# Reading a minibinder interface on a bacterial GxxExxY protein

A phenylalanine stands out from one helix of our target, a bacterial GxxExxY protein, with polar neighbours beside it and a beta strand nearby. The binder is a 64-residue minibinder.

Target sequence: MTELIYKDLSYKITGLIFEIDNIIGHGQSEKVYGDMFEKLLQREKITYKREVYFPIKVEGQLIKKCFFDFLINDKIIIELKANDINYKQVCSQLFKYLKTSNKKLGLIYRFTKGGVRTKRIPLFD

Starting binder sequence: VDRKNLSPKQKLELKEDREVRAMVKQIAEDYKERAAAAGDEGARDRVRFKVPDDEDFMLRLVEQ

Backbone model:
Amino acid sequence: MTELIYKDLSYKITGLIFEIDNIIGHGQSEKVYGDMFEKLLQREKITYKREVYFPIKVEGQLIKKCFFDFLINDKIIIELKANDINYKQVCSQLFKYLKTSNKKLGLIYRFTKGGVRTKRIPLFD
Amino acid sequence: VDRKNLSPKQKLELKEDREVRAMVKQIAEDYKERAAAAGDEGARDRVRFKVPDDEDFMLRLVEQ
């Protein structure tokens, strides 16, 4: 039997995402989804940081400033998306950050007309 | 290109992907049942989800 890294915490987080979808649905701004998620994290007394800075550098030179939406309990990186724009790029960048930051899990949630789309990106050893 | 020749790491990722799909489905169903029990039957219609498709999974494999 394979156990998912941070299974219980990620289960709880995904449940909060479905609660957001139930309340406000698709078609909102990413700021609105982020504000809702932050309130639910506070309600559940889950430790988090918001708008976490991740610079992209090549040979020490800053190429791009990147931010991910949340870091949960210093363990799970969260990205919330209101649409599918740049989704593959976000997935690739998140995977690269996990490799360099020694974080083990990223979760990407998309609020779309067809429902919530979820993506789990673990770092395997 | 033979996409069925998966490394041991890729086989583990596929197994985890299947488990994640099942877990996300269960979370959505559990939430809808709790909402309905609390008087919000409409949650069954409002809460929809899509599990990652095979293309999303293959994107991760290609990046390795």

All structures and binding effects here are computed, not measured in a laboratory. Each variant is compared with the parent sequence, the best design up to that point.

## 1. I27A

I27A, in the binder's first helix, is predicted to bind far better than the starting sequence. With isoleucine, the binder cannot be reliably placed on the target; with alanine, position 27 nestles against target Y11, T14 and F18. A small side chain probably lets the two helices approach closely. This variant becomes the parent sequence.

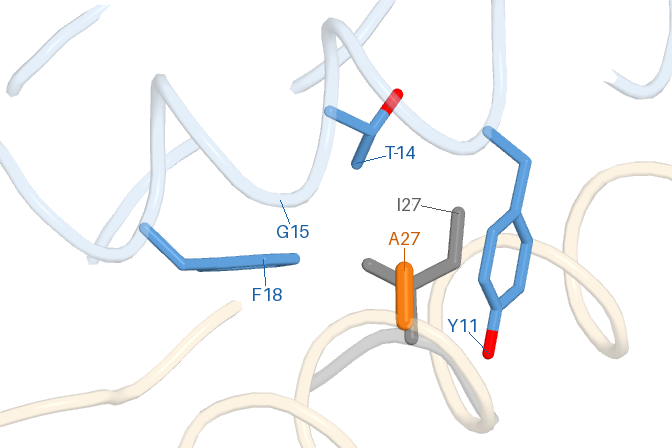
I27A beside target Y11, T14, G15 and F18, with the old side chain gray, the new one orange and target residues blue. Throughout, dashed lines are the polar contacts of just the one model drawn; a bond that most other predictions lack is treated as absent in the text.

## 2. Y31K and R48D

Y31K in helix 1, with R48D in a loop, probably makes a far worse binder. In the parent, Y31 lies against target F18, E19 and N22 and hydrogen-bonds to N22, while R48 bonds to the target's K113 backbone. The variant has no dependable placement, and either change could be responsible. Both are dropped.

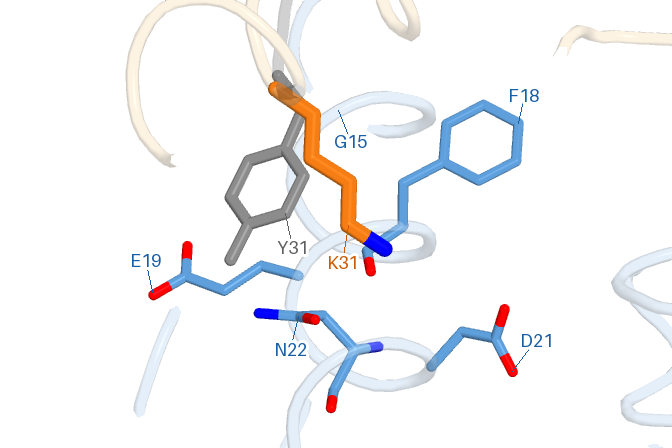
Y31K, overlaid on the parent's pose, near target F18, E19 and N22.

## 3. E16K and V20Y

E16K and V20Y, both in helix 1, improve predicted engagement. Position 16 moves from target F124 to T2. Tyrosine 20 keeps valine's contacts with target L4 and R120 and reaches L107, while binder D17 gains a salt bridge to R120. The ring may fill spare space, though its contribution is not isolated. Both changes carry forward.

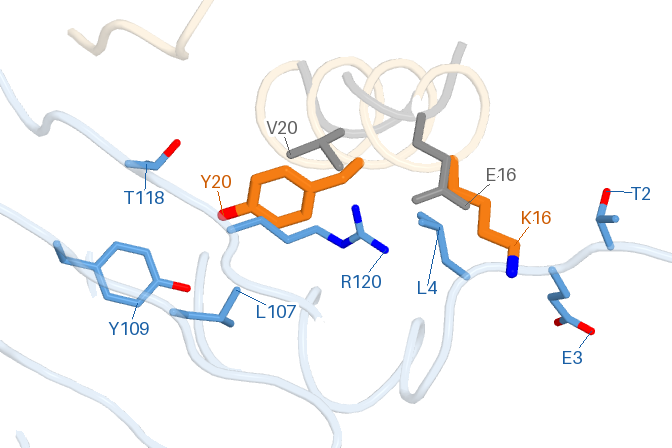
V20Y and E16K with target T2, L4, L107 and R120.

## 4. K50Y

I'd call K50Y, in the binder's strand, neutral for predicted binding. Tyrosine removes a positive charge near target R117, still touches that residue, and preserves the backbone hydrogen bonds to target V116 and T118. Strand pairing seems to matter more here than the side chain. The parent keeps lysine.

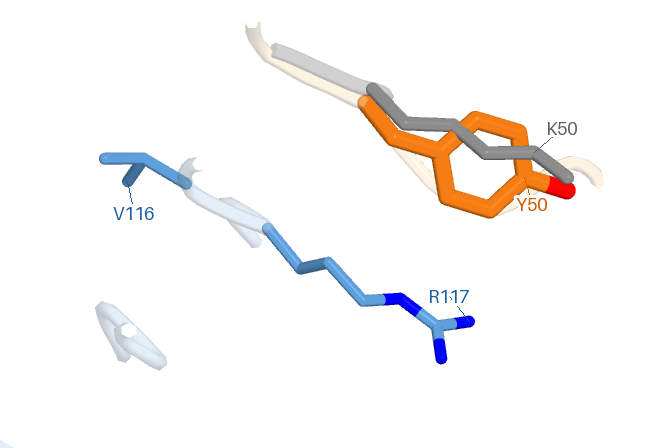
K50Y beside target V116 and R117.

## 5. Y31R

With Y31R alone, computed affinity falls far below the parent's. Arginine still touches target F18, adds a salt bridge to target E19 and bonds to the G15 backbone, but loses N22. Evidently the new charge pair is a poor substitute for a flat ring that also hydrogen-bonds to N22. Tyrosine stays.

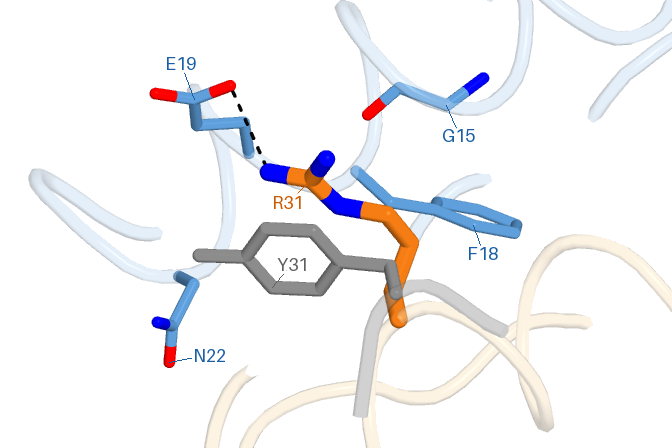
Y31R with target G15, F18, E19 and N22.

## 6. R60K

R60K, in helix 3, is predicted to be equivalent to the parent. Arginine touches target I121 and bonds to the R120 backbone, but sits near positively charged K119. Lysine exchanges all this for contact with target F124, so gains and losses may cancel. The change is not kept.

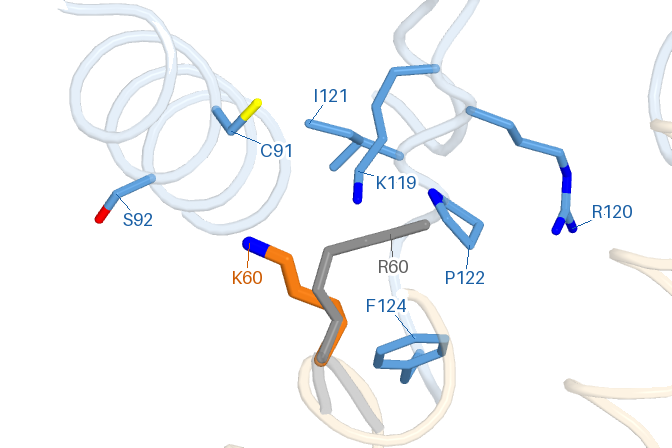
R60K near target K119, R120, I121 and F124.

## 7. M23Q and V47D

M23Q in helix 1 and V47D in a loop give a far worse predicted binder. Like methionine, glutamine touches target Y11, and it adds hydrogen bonds to S10 and the K7 backbone. Aspartate abandons valine's contacts with target F18 and N22 and only grazes G114. Losing nonpolar cover on F18 is a plausible cause, although neither change is tested alone. Both are discarded.

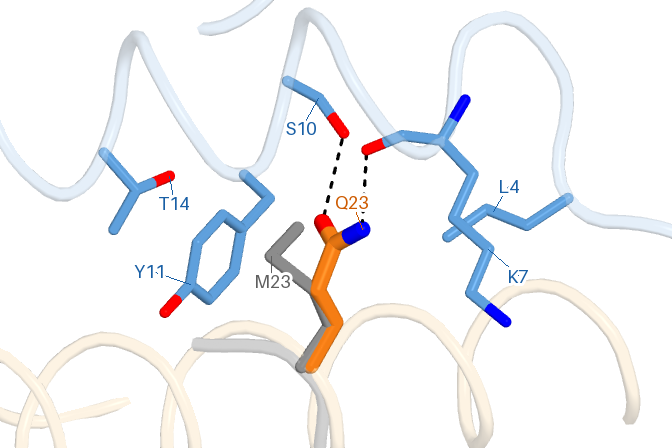
M23Q beside target K7, S10 and Y11.

## 8. R46Q and P52Y

R46Q in helix 2 and P52Y in a loop leave modelled engagement comparable to the parent's. Glutamine loses arginine's hydrogen bond to target N22. Tyrosine keeps proline's contacts, reaches target Y87 and R117, and hydrogen-bonds to R110 and, through its backbone, T118. These effects may offset each other. The parent stands.

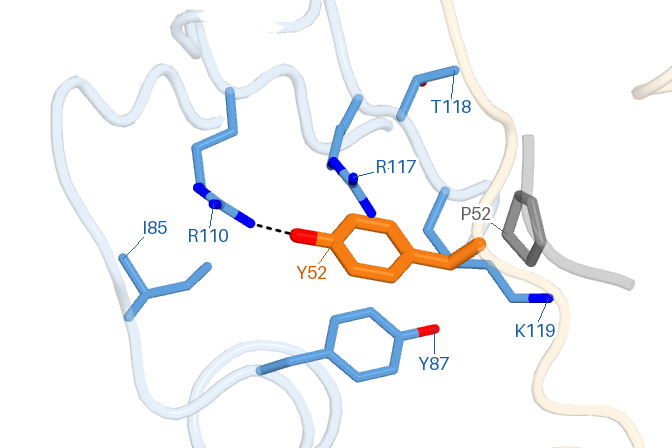
P52Y among target Y87, R110, R117, T118 and K119.

## 9. F49N and L61P

I'd call F49N in the strand, with L61P in helix 3, neutral in the prediction. Asparagine retains target F18 but loses V116, while position 61 shifts from target F124 to C91 and S92. The contacts do not explain why losing a ring and putting proline in a helix cost so little. Neither is adopted.

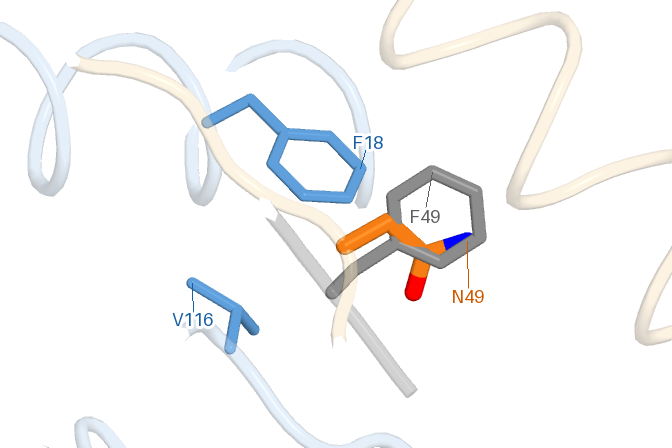
F49N with target F18 and V116.

## 10. A27K and F49M

With A27K in helix 1 and F49M in the strand, predicted affinity decreases. Methionine keeps phenylalanine's partners, target F18 and V116. Lysine adds target G15 and F18 to alanine's contacts, but binder Q26 and D30 both lose target Y11. Crowding at position 27 would fit the isoleucine result, though F49M may contribute. The parent is unchanged.

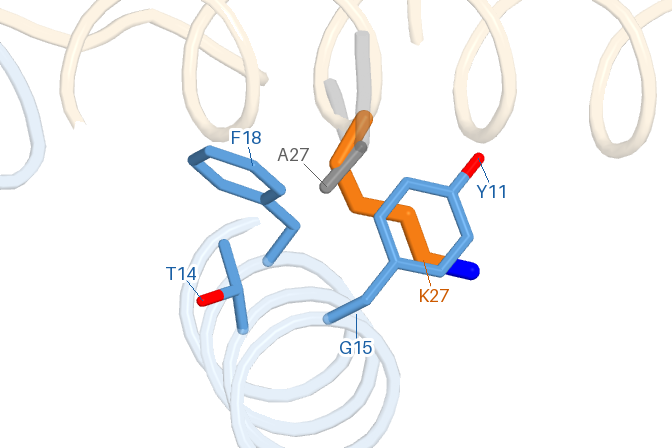
A27K against target Y11, T14, G15 and F18.

## 11. V24L and Y31I

V24L and Y31I, both in helix 1, are computed to be far worse than the parent. Position 24 keeps target T14 but trades F18 for T118. Isoleucine 31 touches target G15, F18 and E19 but cannot supply tyrosine's hydrogen bond to N22. Nonpolar bulk alone may be insufficient there, although V24L clouds the comparison. Neither carries forward.

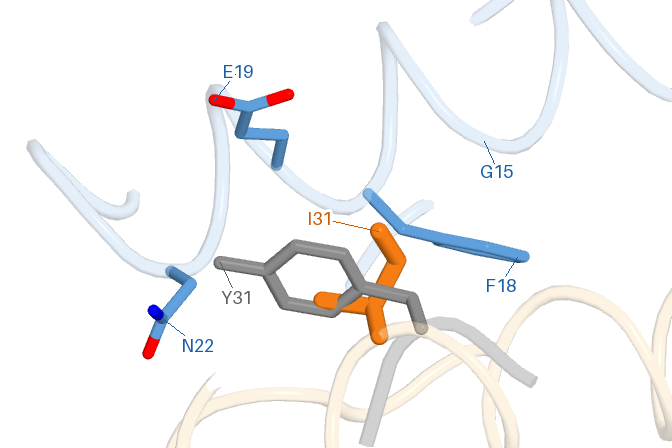
Y31I with target G15, F18, E19 and N22.

## 12. D17L and Y31E

D17L with Y31E, again in helix 1, is expected to make a far worse binder. The changes remove the side chains that form a salt bridge to target R120 and cover target F18, and no reliable bound arrangement emerges. Glutamate might also repel target E19. Both are rejected.

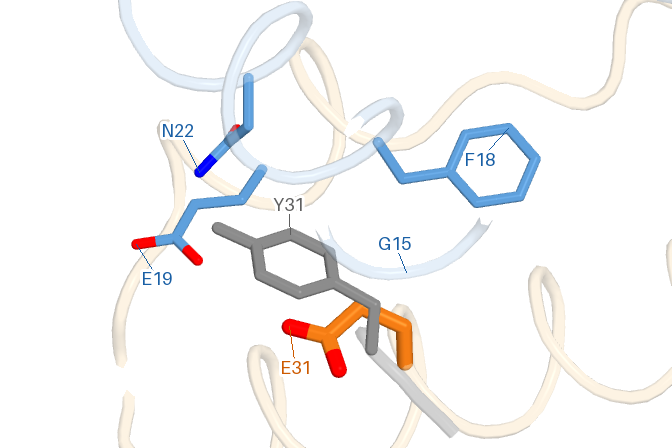
Y31E, overlaid on the parent's pose, beside target F18, E19 and N22.

## 13. F49Y and P52V

F49Y in the strand and P52V in the following loop improve modelled engagement. Tyrosine preserves the contacts with target F18 and V116. Valine keeps target T118 and K119 and adds Y87 and a backbone hydrogen bond with T118, plausibly because it has the amide hydrogen that proline lacks. However, P52Y makes those additions in a neutral variant, so they may not explain everything. Both changes join the parent sequence.

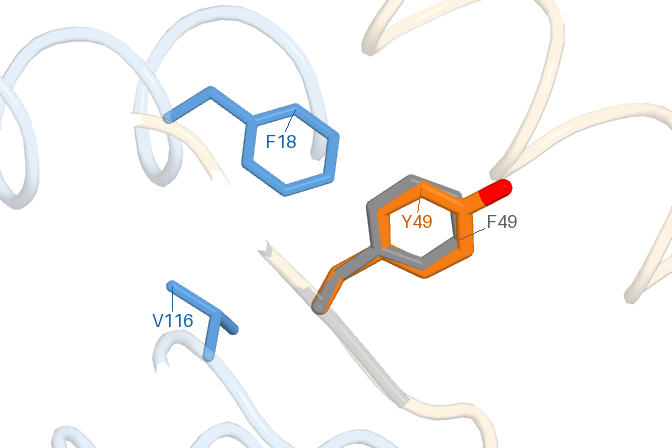
F49Y beside target F18 and V116.

## 14. E19R

I'd call E19R, in the binder's first helix, neutral for predicted binding. Glutamate rests against target E3 and L4 and bonds to the L4 backbone, whereas arginine only brushes them. These contacts near the target's terminus appear dispensable. The parent retains glutamate.

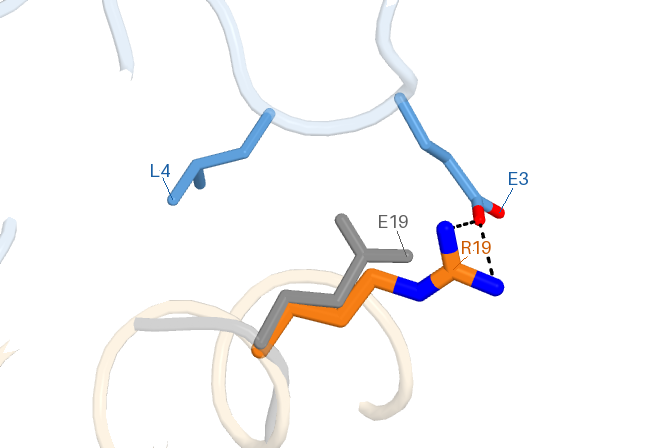
Binder change E19R near target E3 and L4.

## 15. Y31R and A43D

With Y31R in helix 1 and A43D in helix 2, predicted affinity drops sharply. Arginine keeps target F18 and E19 but loses N22, and aspartate loses alanine's faint contact with N22. Binder D40, R46 and V47 also let go of that asparagine. Since Y31R is very damaging alone, it could account for this result. Neither change is kept.

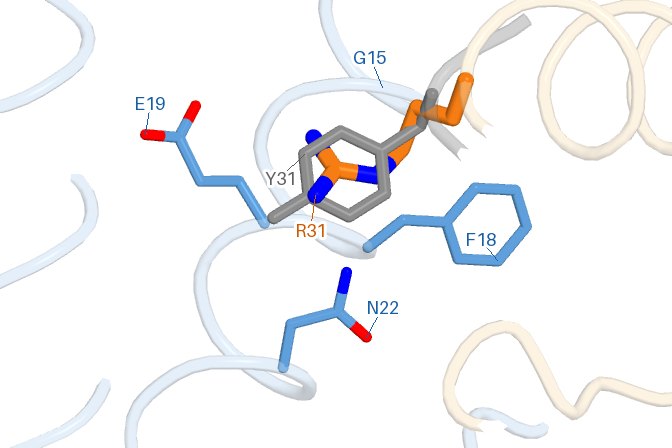
Y31R near target G15, F18, E19 and N22.

## 16. E13F

E13F, in helix 1, is predicted to bind better than the parent. Glutamate forms a salt bridge with target R120 and touches F124; phenylalanine gives up the bridge and lies against both P122 and F124. A ring probably suits this nonpolar patch better than a charge does. E13F carries forward.

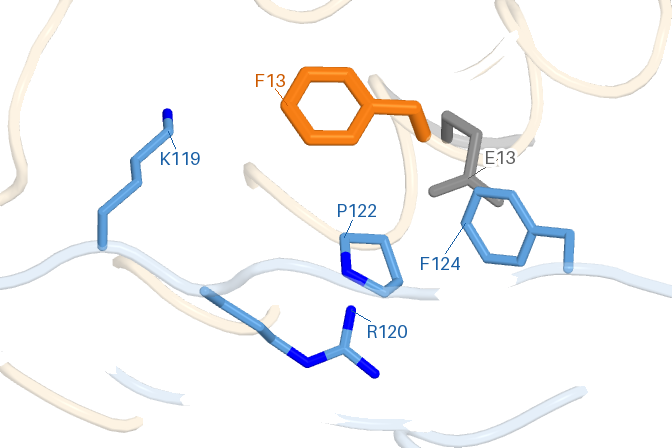
E13F with target R120, P122 and F124.

## 17. L12E and D17E

L12E with D17E, both in helix 1, is probably neutral for modelled binding. Position 12 touches target F124 before and after. Position 17 loses its salt bridge, by now with target K119, and finds no steady partner, suggesting that this pairing contributes little. The parent stays.

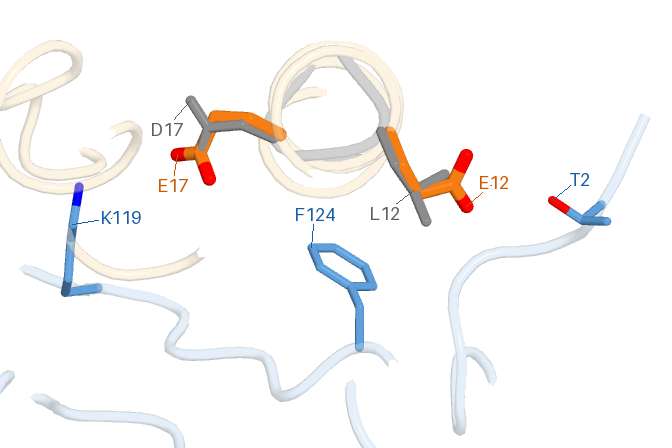
L12E and D17E near target T2, K119 and F124.

## 18. Y20S and K50Y

Y20S in helix 1 and K50Y in the strand reduce predicted engagement. Tyrosine 20 spans target L107, T118, K119 and R120 and hydrogen-bonds to T118; serine touches only L4. Position 50 keeps its backbone bond to target V116 but loses that to T118. Because K50Y alone is neutral in an earlier parent, the missing ring at 20 is the likelier cause. Both are dropped.

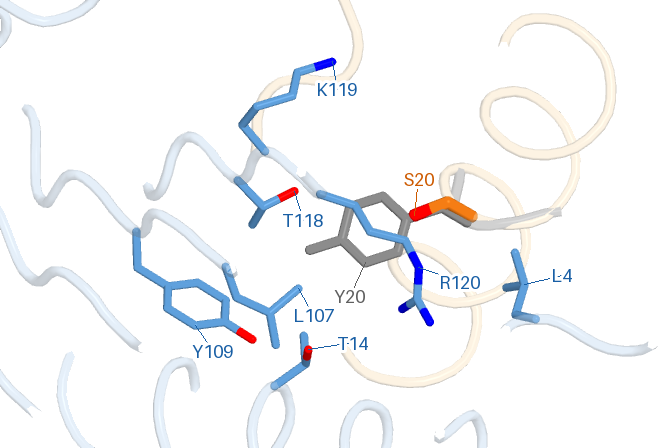
Y20S among target L4, L107, T118, K119 and R120.

## What this target wants

The best design is variant 16, predicted to bind far better than the start. It carries E13F, E16K, V20Y, I27A, F49Y and P52V.

Final sequence: VDRKNLSPKQKLFLKKDREYRAMVKQAAEDYKERAAAAGDEGARDRVRYKVVDDEDFMLRLVEQ

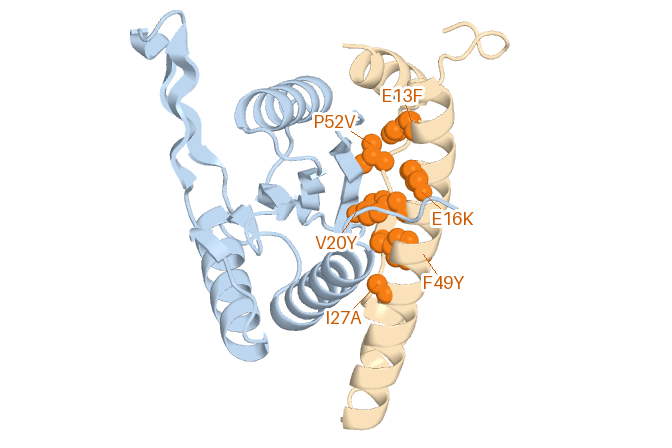
The final complex, with the target pale blue, the binder pale orange and side chains that differ from the start as orange spheres.

The predictions favor a binder helix held close to target Y11, T14, F18 and N22, with small alanine at position 27 and tyrosine at 31 to cover F18 and hydrogen-bond to N22. They favor phenylalanine at 13 against target P122 and F124 and, on evidence from paired changes, tyrosine at 20 and nonpolar valine at 47.

Along target V116 and T118, the models favor backbone pairing, with binder Y49 and V52 helpful as a pair. Binder positions 12, 17, 19, 50 and 60 tolerate at least some substitution. The predictions argue against bulk at 27, shrinking 20, probably charge at 47, and above all replacing Y31, even to gain a salt bridge.